Client: What is the target, and where does the binder sit?

Consultant: It is a radical SAM domain protein from Thermoprotei, possibly a single domain of it. The site brings together loops, helices and strands, with both charged and hydrophobic side chains.

Client: The target sequence is: MSIKKSEIAAIYGNKLPVGCNLCFSGIKAVIFLTGLCNEKCFYCPVSYLRRNKDLIYVNERKIENFEEIFEEIERSGAKSASITGGEPLIVFDRTTKIIELLKQNFGSNFHIHLYTNGILINEDVLKKLEKAGLDELRIHPTIDGIEKKVVIAKKVTSLSVGVEIPSLPGKEEWMIKLAEFLDKAGADFLNINELEANETNIKNLRINGFVISDNGIVVNGSRETAMKVIEYAKKHSLKIPIHFCPAIFKDAVQTRNRFIITAQNDIKIYEKADGGLIKFGILEPESTDIEIEKFIDEGLIQRCRDSLCFHLDDLKKLKDLINKKGKAYVVEAHPTRERFIVNKSRLF

The starting design, an 87-residue helical minibinder, is: MKKKFSEKEIEDFIEEFLDQQVEFLKILHPDLSEEQLEKFRKILRSSVLSSFDNNQENNLDLEDYFYQFLLYLRLRLFDKILKEIKK

Structure prediction before any mutation:
């Protein structure tokens, strides 16, 4: 299912940040650079499996060396990357090194944006990020005064610089004052994300008085709060672009669009892509057979892991062999490097 | 799996994961009965074990396995189980 951007987002102004367009298209690699963080936001969505651990991931792939980052970007067909985590600036040397290597490997048109809570930003940090090749900086101010770092960033760099925040019902005045400040400061954008509930933050959301919607994904009133900010901007003719991103489409739609692209780009000879899933046949023979070796030599059966795999369109050619030689299955998998199996069902 | 875990360690990891998901469900749907919560836990456990068996050859460590299972749960499985326990 393809969901039109205009059907799920609200836009004030006529321009989205470049990173948002790339994310929506499914050609953005997400680099989780560390789970370490110097802040404890009550709404933090980082999973328990990654939180407060110094781990590196690109999308679903755990990274043990930098070459694996490039492999995953090529495998997924990504044309851009975001750098996120906990707080990437805690591992500042790693952050600048990754940016440099990405630009070296994929060229100057490979768009890179960085998420940060801004606490560790100063003039030197900003200059080094720009020198490394960063394109876009997204600041998430959790402490009063952090938004002023936008002024410094615009003064000492040519980066695209904006703020990204959750839409917090009851905080409309604060968000409006932030929008006014950013407009005066010359910020390039304000991104407002619908506040999302997950297993990591839902208890804290309830303790802080938020009501979770019937669909279990969003906080009630979050969209309406963001719309008040956008309406204020219209009424007062603010120049800053403001973008609202619905929660239901941010995680699930982005992942499905990326999986569709990855499946198409990383397809194996025995695999079939369907809606962001990878499908293939597995044959588990009861015995060694010269006829099986003949099909392998012909390319109708491939060795895969510790099994034999085949393309489902070749089933008609292989039917008699499959019926007589063992067990066969249809496998459905996510197009991750590991081909994480989500369904395996007996064929015949 | 790259790292070998004892049967006890695997079981503990599964039960911790299930505890987290049941707690999430309790908060999300406070009107569910204890019987419905136990049905959810049972179905989810069966799904975790089946998926674990299907994915043993792909060299995921246990934490990375559960991360990818969580993604599968969010994208495809959670709503199906929720509908099943409400029958």

Consultant: All the structures and outcomes here are computed, and none is measured.

Client: What does p.Phe24His + p.Asn55Gln + p.Leu71Val do to the starting design?

Consultant: This variant comes out behind in the prediction and is dropped. In the binder's first helix, His24 keeps phenylalanine's contacts with target Asn198, Glu199 and Ile202 and adds a hydrogen bond to the backbone of Glu199. Gln55 preserves the old contacts, while the shorter Val71 no longer reaches target Glu60. Reduced hydrophobic packing may be the cost.

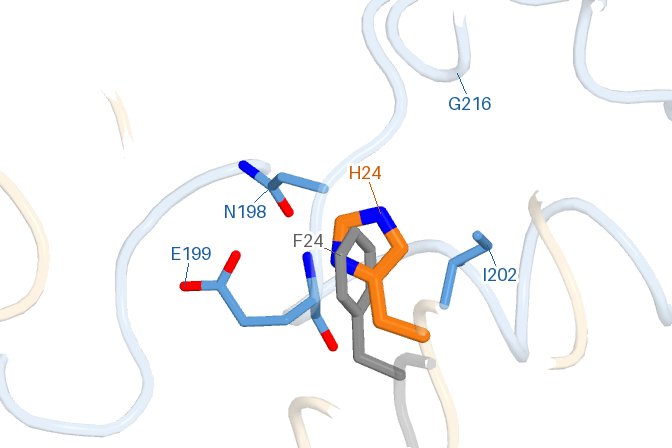
The substitution p.Phe24His near target Asn198, Glu199 and Ile202, with the old side chain gray, the new one orange and target residues blue. Each close-up shows one of several predicted models, with close polar atoms joined by dashes; the text follows the consensus of the predictions, so the two can differ.

Client: What about p.Gln20Val + p.Ser51Val + p.Asn54Met?

Consultant: Computed binding goes up, making this the best design so far. Binder Val20 still meets target Tyr48 and adds Glu199. In the second helix, Val51 rests against target Phe340, which serine only grazed, and Met54 adds target Asn343 to Ile341 and Lys344. Burying more nonpolar surface plausibly helps, though the credit cannot be divided. All three substitutions carry forward.

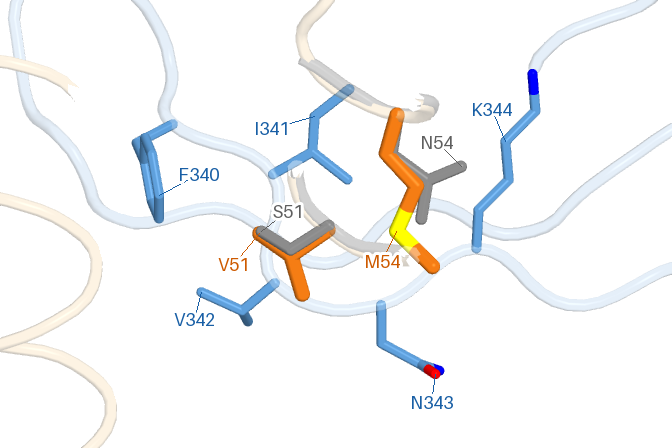
The substitutions p.Asn54Met and p.Ser51Val beside target Phe340, Ile341, Asn343 and Lys344.

Client: Building on that, p.Gln21Leu + p.Gln68Asp?

Consultant: Computed binding goes down, so both are discarded. Binder Leu21 touches target Glu199 as glutamine did. In the third helix, Gln68 hydrogen-bonded to target Thr336 and Glu338 and lay against Glu60, whereas Asp68 retains only the Phe340 contact. A shorter, negative side chain probably suits these acidic neighbors poorly.

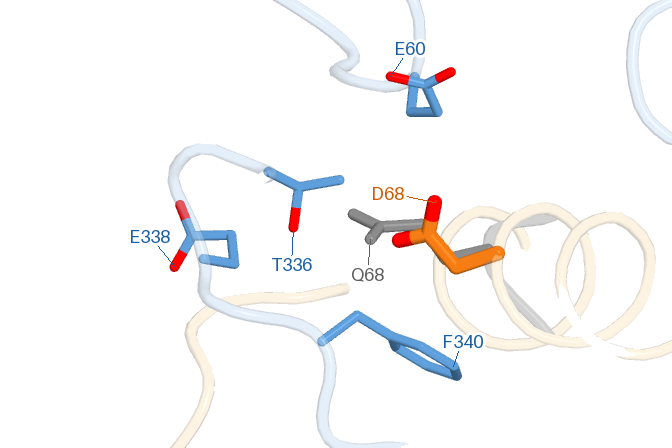
The substitution p.Gln68Asp with target Glu60, Thr336, Glu338 and Phe340.

Client: And p.Tyr67Ala + p.Arg76Asn?

Consultant: The prediction is about level, and the best design so far stands. Binder Ala67 gives up tyrosine's contacts with target Ser47 and Arg50, including a hydrogen bond, and only brushes Leu49. Asn76 loses target Leu277 but also removes a positive charge near target Arg256, so losses and relief may cancel.

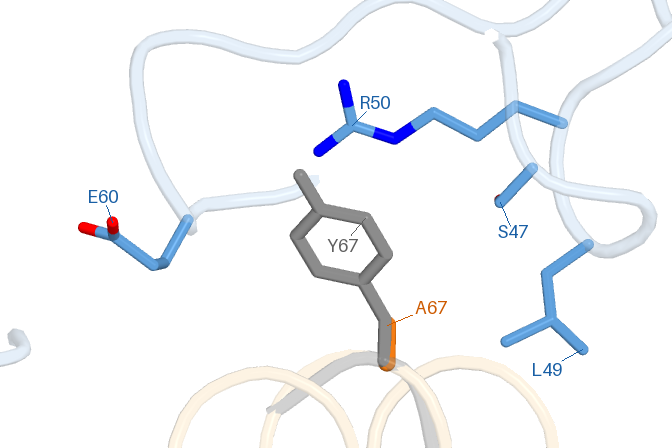
The substitution p.Tyr67Ala near target Ser47, Leu49 and Arg50.

Client: How does p.Asp64Glu + p.Tyr67Gln fare?

Consultant: Computed binding is essentially unchanged, and neither is kept. Binder Gln67 hydrogen-bonds to target Ser47 and Arg50, suggesting that a polar side chain can stand in for the ring. Glu64 loses aspartate's hydrogen bond to target Tyr57 and approaches the like-charged Glu338.

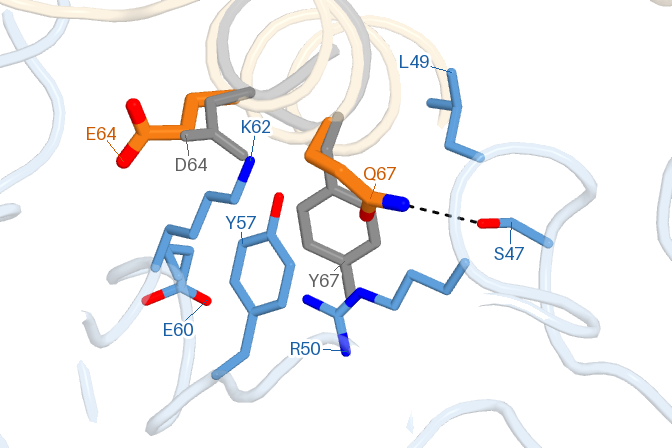
The substitutions p.Tyr67Gln and p.Asp64Glu among target Ser47, Arg50, Tyr57 and Lys62.

Client: What happens with p.Ile27Trp + p.Met54His?

Consultant: It draws level in the prediction and is not adopted. Binder Trp27 meets the same target residues as isoleucine, Ile202, Lys203 and Arg206, and His54 matches methionine's contacts. The rings seem to fit without finding new partners.

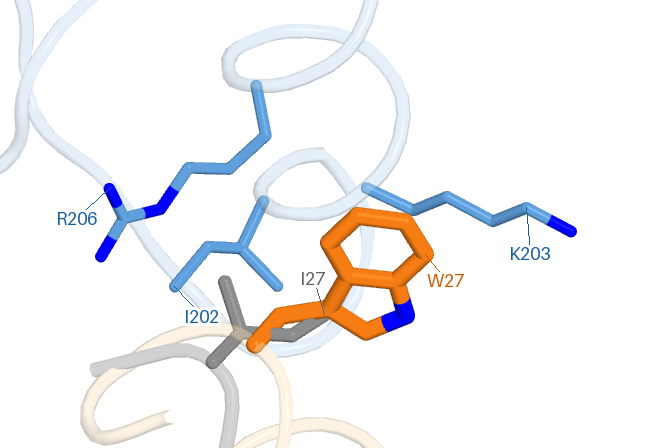
The substitution p.Ile27Trp against target Ile202, Lys203 and Arg206.

Client: And p.Leu28Met + p.Leu71Tyr?

Consultant: The best design so far stays ahead of this variant in the prediction. Binder Met28 keeps target Gly216 but loses Ile202 and Ile212. Tyr71 trades target Phe259 for Thr255. Both leucines had hydrophobic partners that their replacements miss, which may explain the drop.

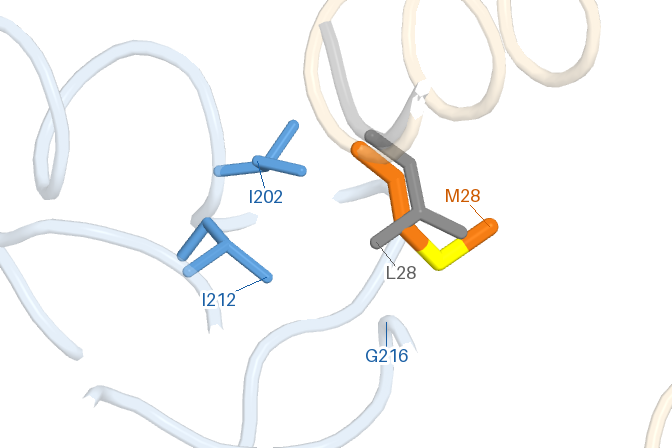
The substitution p.Leu28Met near target Ile202, Ile212 and Gly216.

Client: What about p.Phe24Glu + p.Glu63Asp + p.Asp64Met?

Consultant: Computed binding goes down sharply, and the variant is set aside. Binder Glu24 only skims the patch that phenylalanine covered, plausibly because a carboxylate is unwelcome beside target Ile202 and Glu199. Asp63 loses the salt bridge to target Lys53, and Met64 the hydrogen bond to target Tyr57. The first helix also loses contacts with target Tyr48.

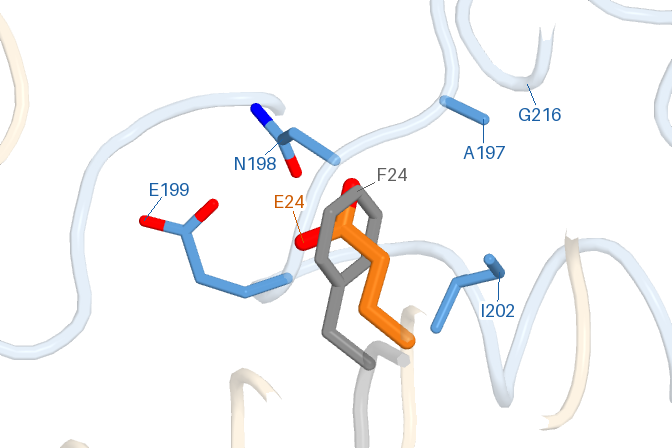
The substitution p.Phe24Glu with target Asn198, Glu199 and Ile202.

Client: And p.Phe24Tyr + p.Asn58Glu + p.Phe66Tyr?

Consultant: This one comes out far behind in the prediction and is not kept. Binder Tyr24 adds hydrogen bonds to the backbone of target Ala197 and Gly216, Glu58 forms a salt bridge with target Arg305, and Tyr66 stays on target Leu49. Binder Glu16 and Val20 lose target Tyr48, so the hydroxyl at 24 may displace the helix, but the contacts do not readily explain so large a fall.

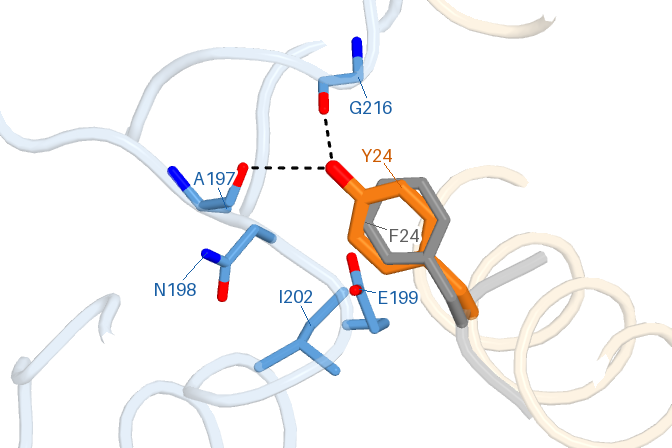
The substitution p.Phe24Tyr among target Ala197, Glu199, Ile202 and Gly216.

Client: What does p.Tyr65Asn + p.Tyr72Ile + p.Leu75Met give?

Consultant: Computed binding goes down, leaving the best design so far in place. Binder Asn65 swaps a ring contact with target Phe340 for a hydrogen bond to Glu338. Ile72 loses target Val342, and Met75 loses target Thr255, each keeping only glancing contacts. The third helix probably fits less snugly.

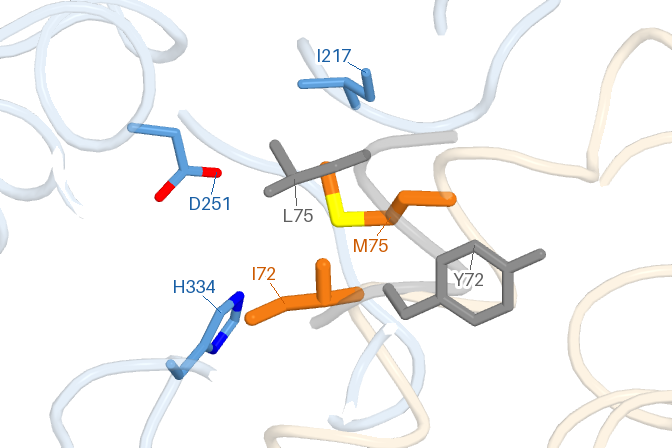
The substitutions p.Leu75Met and p.Tyr72Ile near target Ile217, Asp251 and His334, with the old binder laid onto the new pose.

Client: And p.Asp61Ala + p.Leu75Val?

Consultant: The pair falls behind in the prediction and is dropped. Binder Ala61, in a loop, cannot form aspartate's salt bridge with target Lys62, and Val75 appears too short to reach target Thr255. Binder Glu63 also loses its bridge to target Lys53. Either substitution could be responsible.

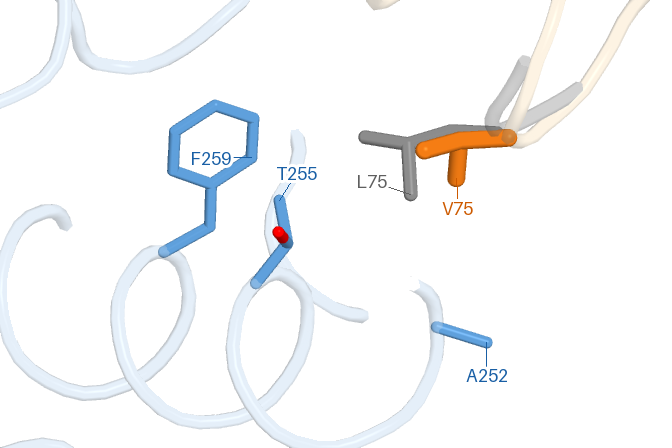
The substitution p.Leu75Val near target Ala252, Thr255 and Phe259.

Client: How about p.Glu63Met + p.Phe69Asp?

Consultant: Computed binding goes down steeply, so neither carries forward. Binder Met63 has no charge to pair with target Lys53. Asp69 abandons phenylalanine's contact with target Phe340 and ends up near the like-charged Asp251. The binder shifts on the target, perhaps because both a salt bridge and an aromatic support are gone.

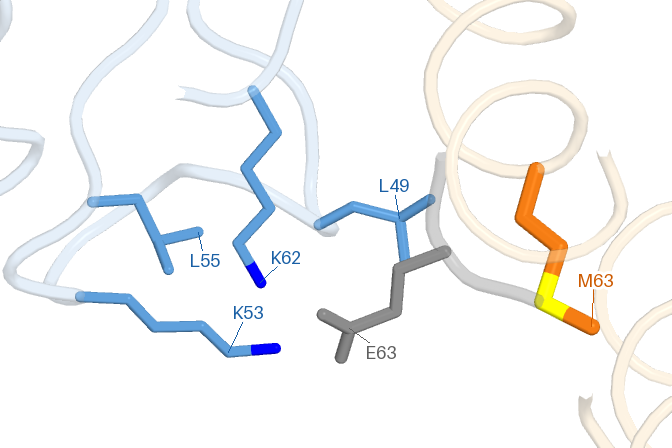
The substitution p.Glu63Met near target Leu49, Lys53 and Lys62.

Client: And p.Phe17Tyr + p.His29Leu + p.Arg74Pro?

Consultant: It comes out far behind in the prediction and is discarded. Binder positions 17 and 29 had little target contact to lose. Pro74 removes arginine's salt bridge to target Glu199, and proline tends to disrupt helices. That could explain why binder Phe66 and Tyr67, in the same helix, lose target Leu49.

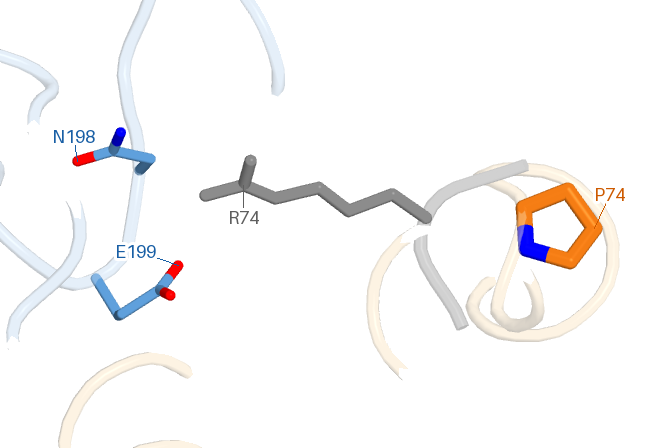
The substitution p.Arg74Pro beside target Asn198 and Glu199.

Client: What about p.Val20Ser + p.Glu57Ala?

Consultant: Computed binding goes down, and the best design so far is retained. Binder Ser20 loses valine's contacts with target Tyr48 and Glu199. Ala57 removes a negative charge near target Asp306, which should be favorable, so the small polar serine is the likelier cause.

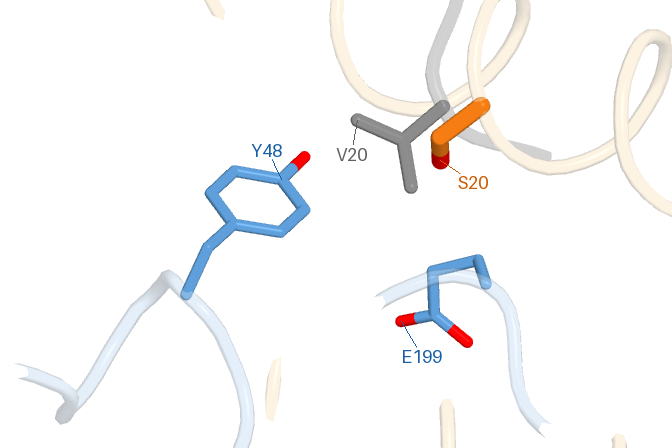
The substitution p.Val20Ser near target Tyr48 and Glu199.

Client: And p.Asn58Ser + p.Leu70Asn?

Consultant: This variant comes out ahead in the prediction and becomes the best design so far. Binder Ser58 gives up asparagine's hydrogen bond to target Arg305 and its contact with Glu338. Asn70 hydrogen-bonds to target Glu199, where leucine merely rested. An amide plausibly suits that carboxylate better, though neither substitution is seen alone. Both carry forward.

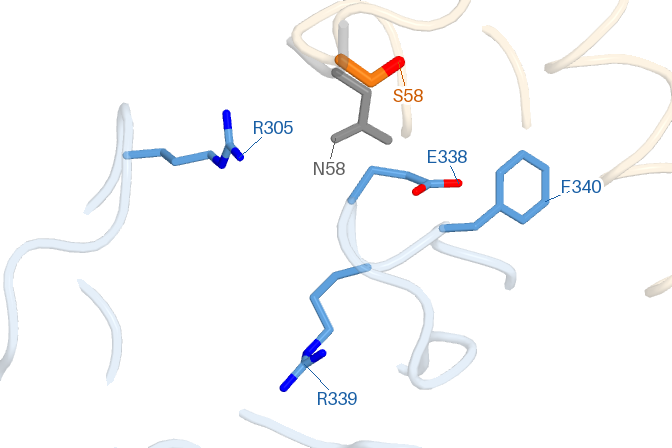
The substitution p.Asn58Ser near target Arg305 and Glu338.

Client: From there, p.Glu63Asp + p.Tyr72Phe?

Consultant: Computed binding holds steady, and neither is adopted. Binder Asp63 keeps the salt bridge to target Lys53 this time, and Phe72 lies against target Val342 as tyrosine did. The charge and the ring survive, which may be all these positions need.

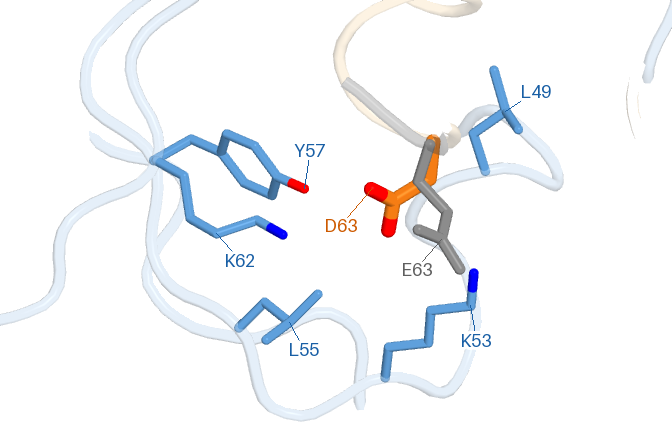
The substitution p.Glu63Asp near target Leu49, Lys53 and Lys62.

Client: And p.Ser47Asn + p.Tyr72Phe?

Consultant: The prediction is about even, so the best design so far stays. Binder position 47 makes no lasting target contact as serine or asparagine. Phe72 again keeps target Val342, suggesting that the hydroxyl is dispensable.

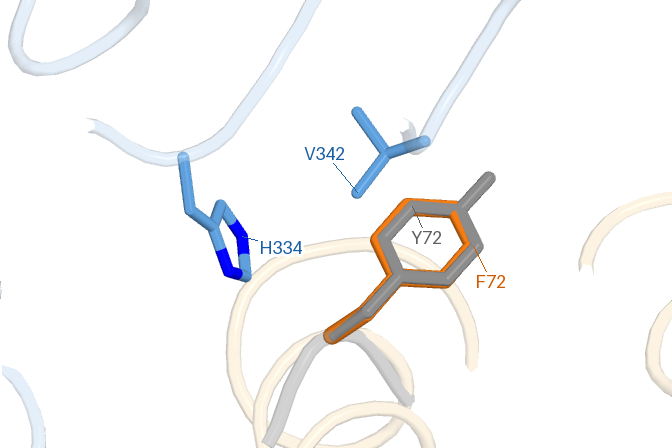
The substitution p.Tyr72Phe beside target His334 and Val342.

Client: Which design is best overall?

Consultant: The one carrying p.Gln20Val + p.Ser51Val + p.Asn54Met + p.Asn58Ser + p.Leu70Asn. It comes out ahead of the start in the prediction, with a confidently modelled interface.

Its sequence is: MKKKFSEKEIEDFIEEFLDVQVEFLKILHPDLSEEQLEKFRKILRSSVLSVFDMNQESNLDLEDYFYQFNLYLRLRLFDKILKEIKK

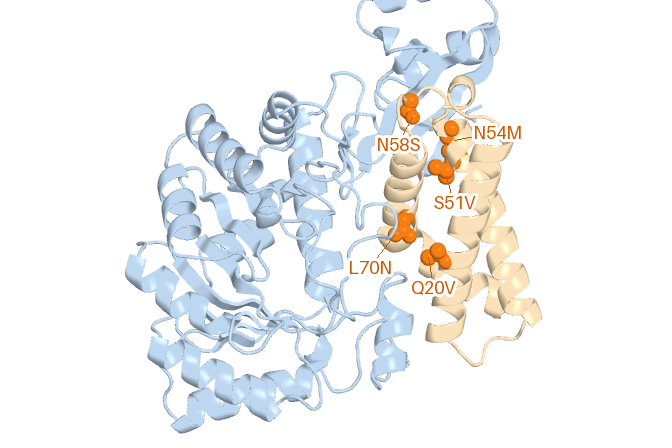
The whole final complex, with the target pale blue, the binder pale orange and side chains that differ from the start as orange spheres.

Client: So what does this target want from a binder?

Consultant: The predictions favor hydrophobic coverage edged by matching polar groups, although each position is judged from combined substitutions. On the binder's first helix, they favor valine at 20 against target Tyr48, phenylalanine at 24 against target Ile202, and leucine at 28. Binder Val51 and Met54 cover the target stretch from Phe340 to Lys344. On the third helix, they favor aromatic rings at 65, 69 and 72, and leucines at 71 and 75 toward target Phe259 and Thr255.

Among polar contacts, they favor acids at binder 61 and 63 for target Lys62 and Lys53, Gln68 for target Glu338, and Asn70 for target Glu199, with Arg74 retained. Binder positions 27, 47, 54 and 67 appear more tolerant.

The predictions argue against polar replacements for binder Phe24, aspartate at 68 or 69 near the target's acids, proline within the third helix, and trading hydrophobic contact for extra hydrogen bonds without regard to the neighboring chemistry.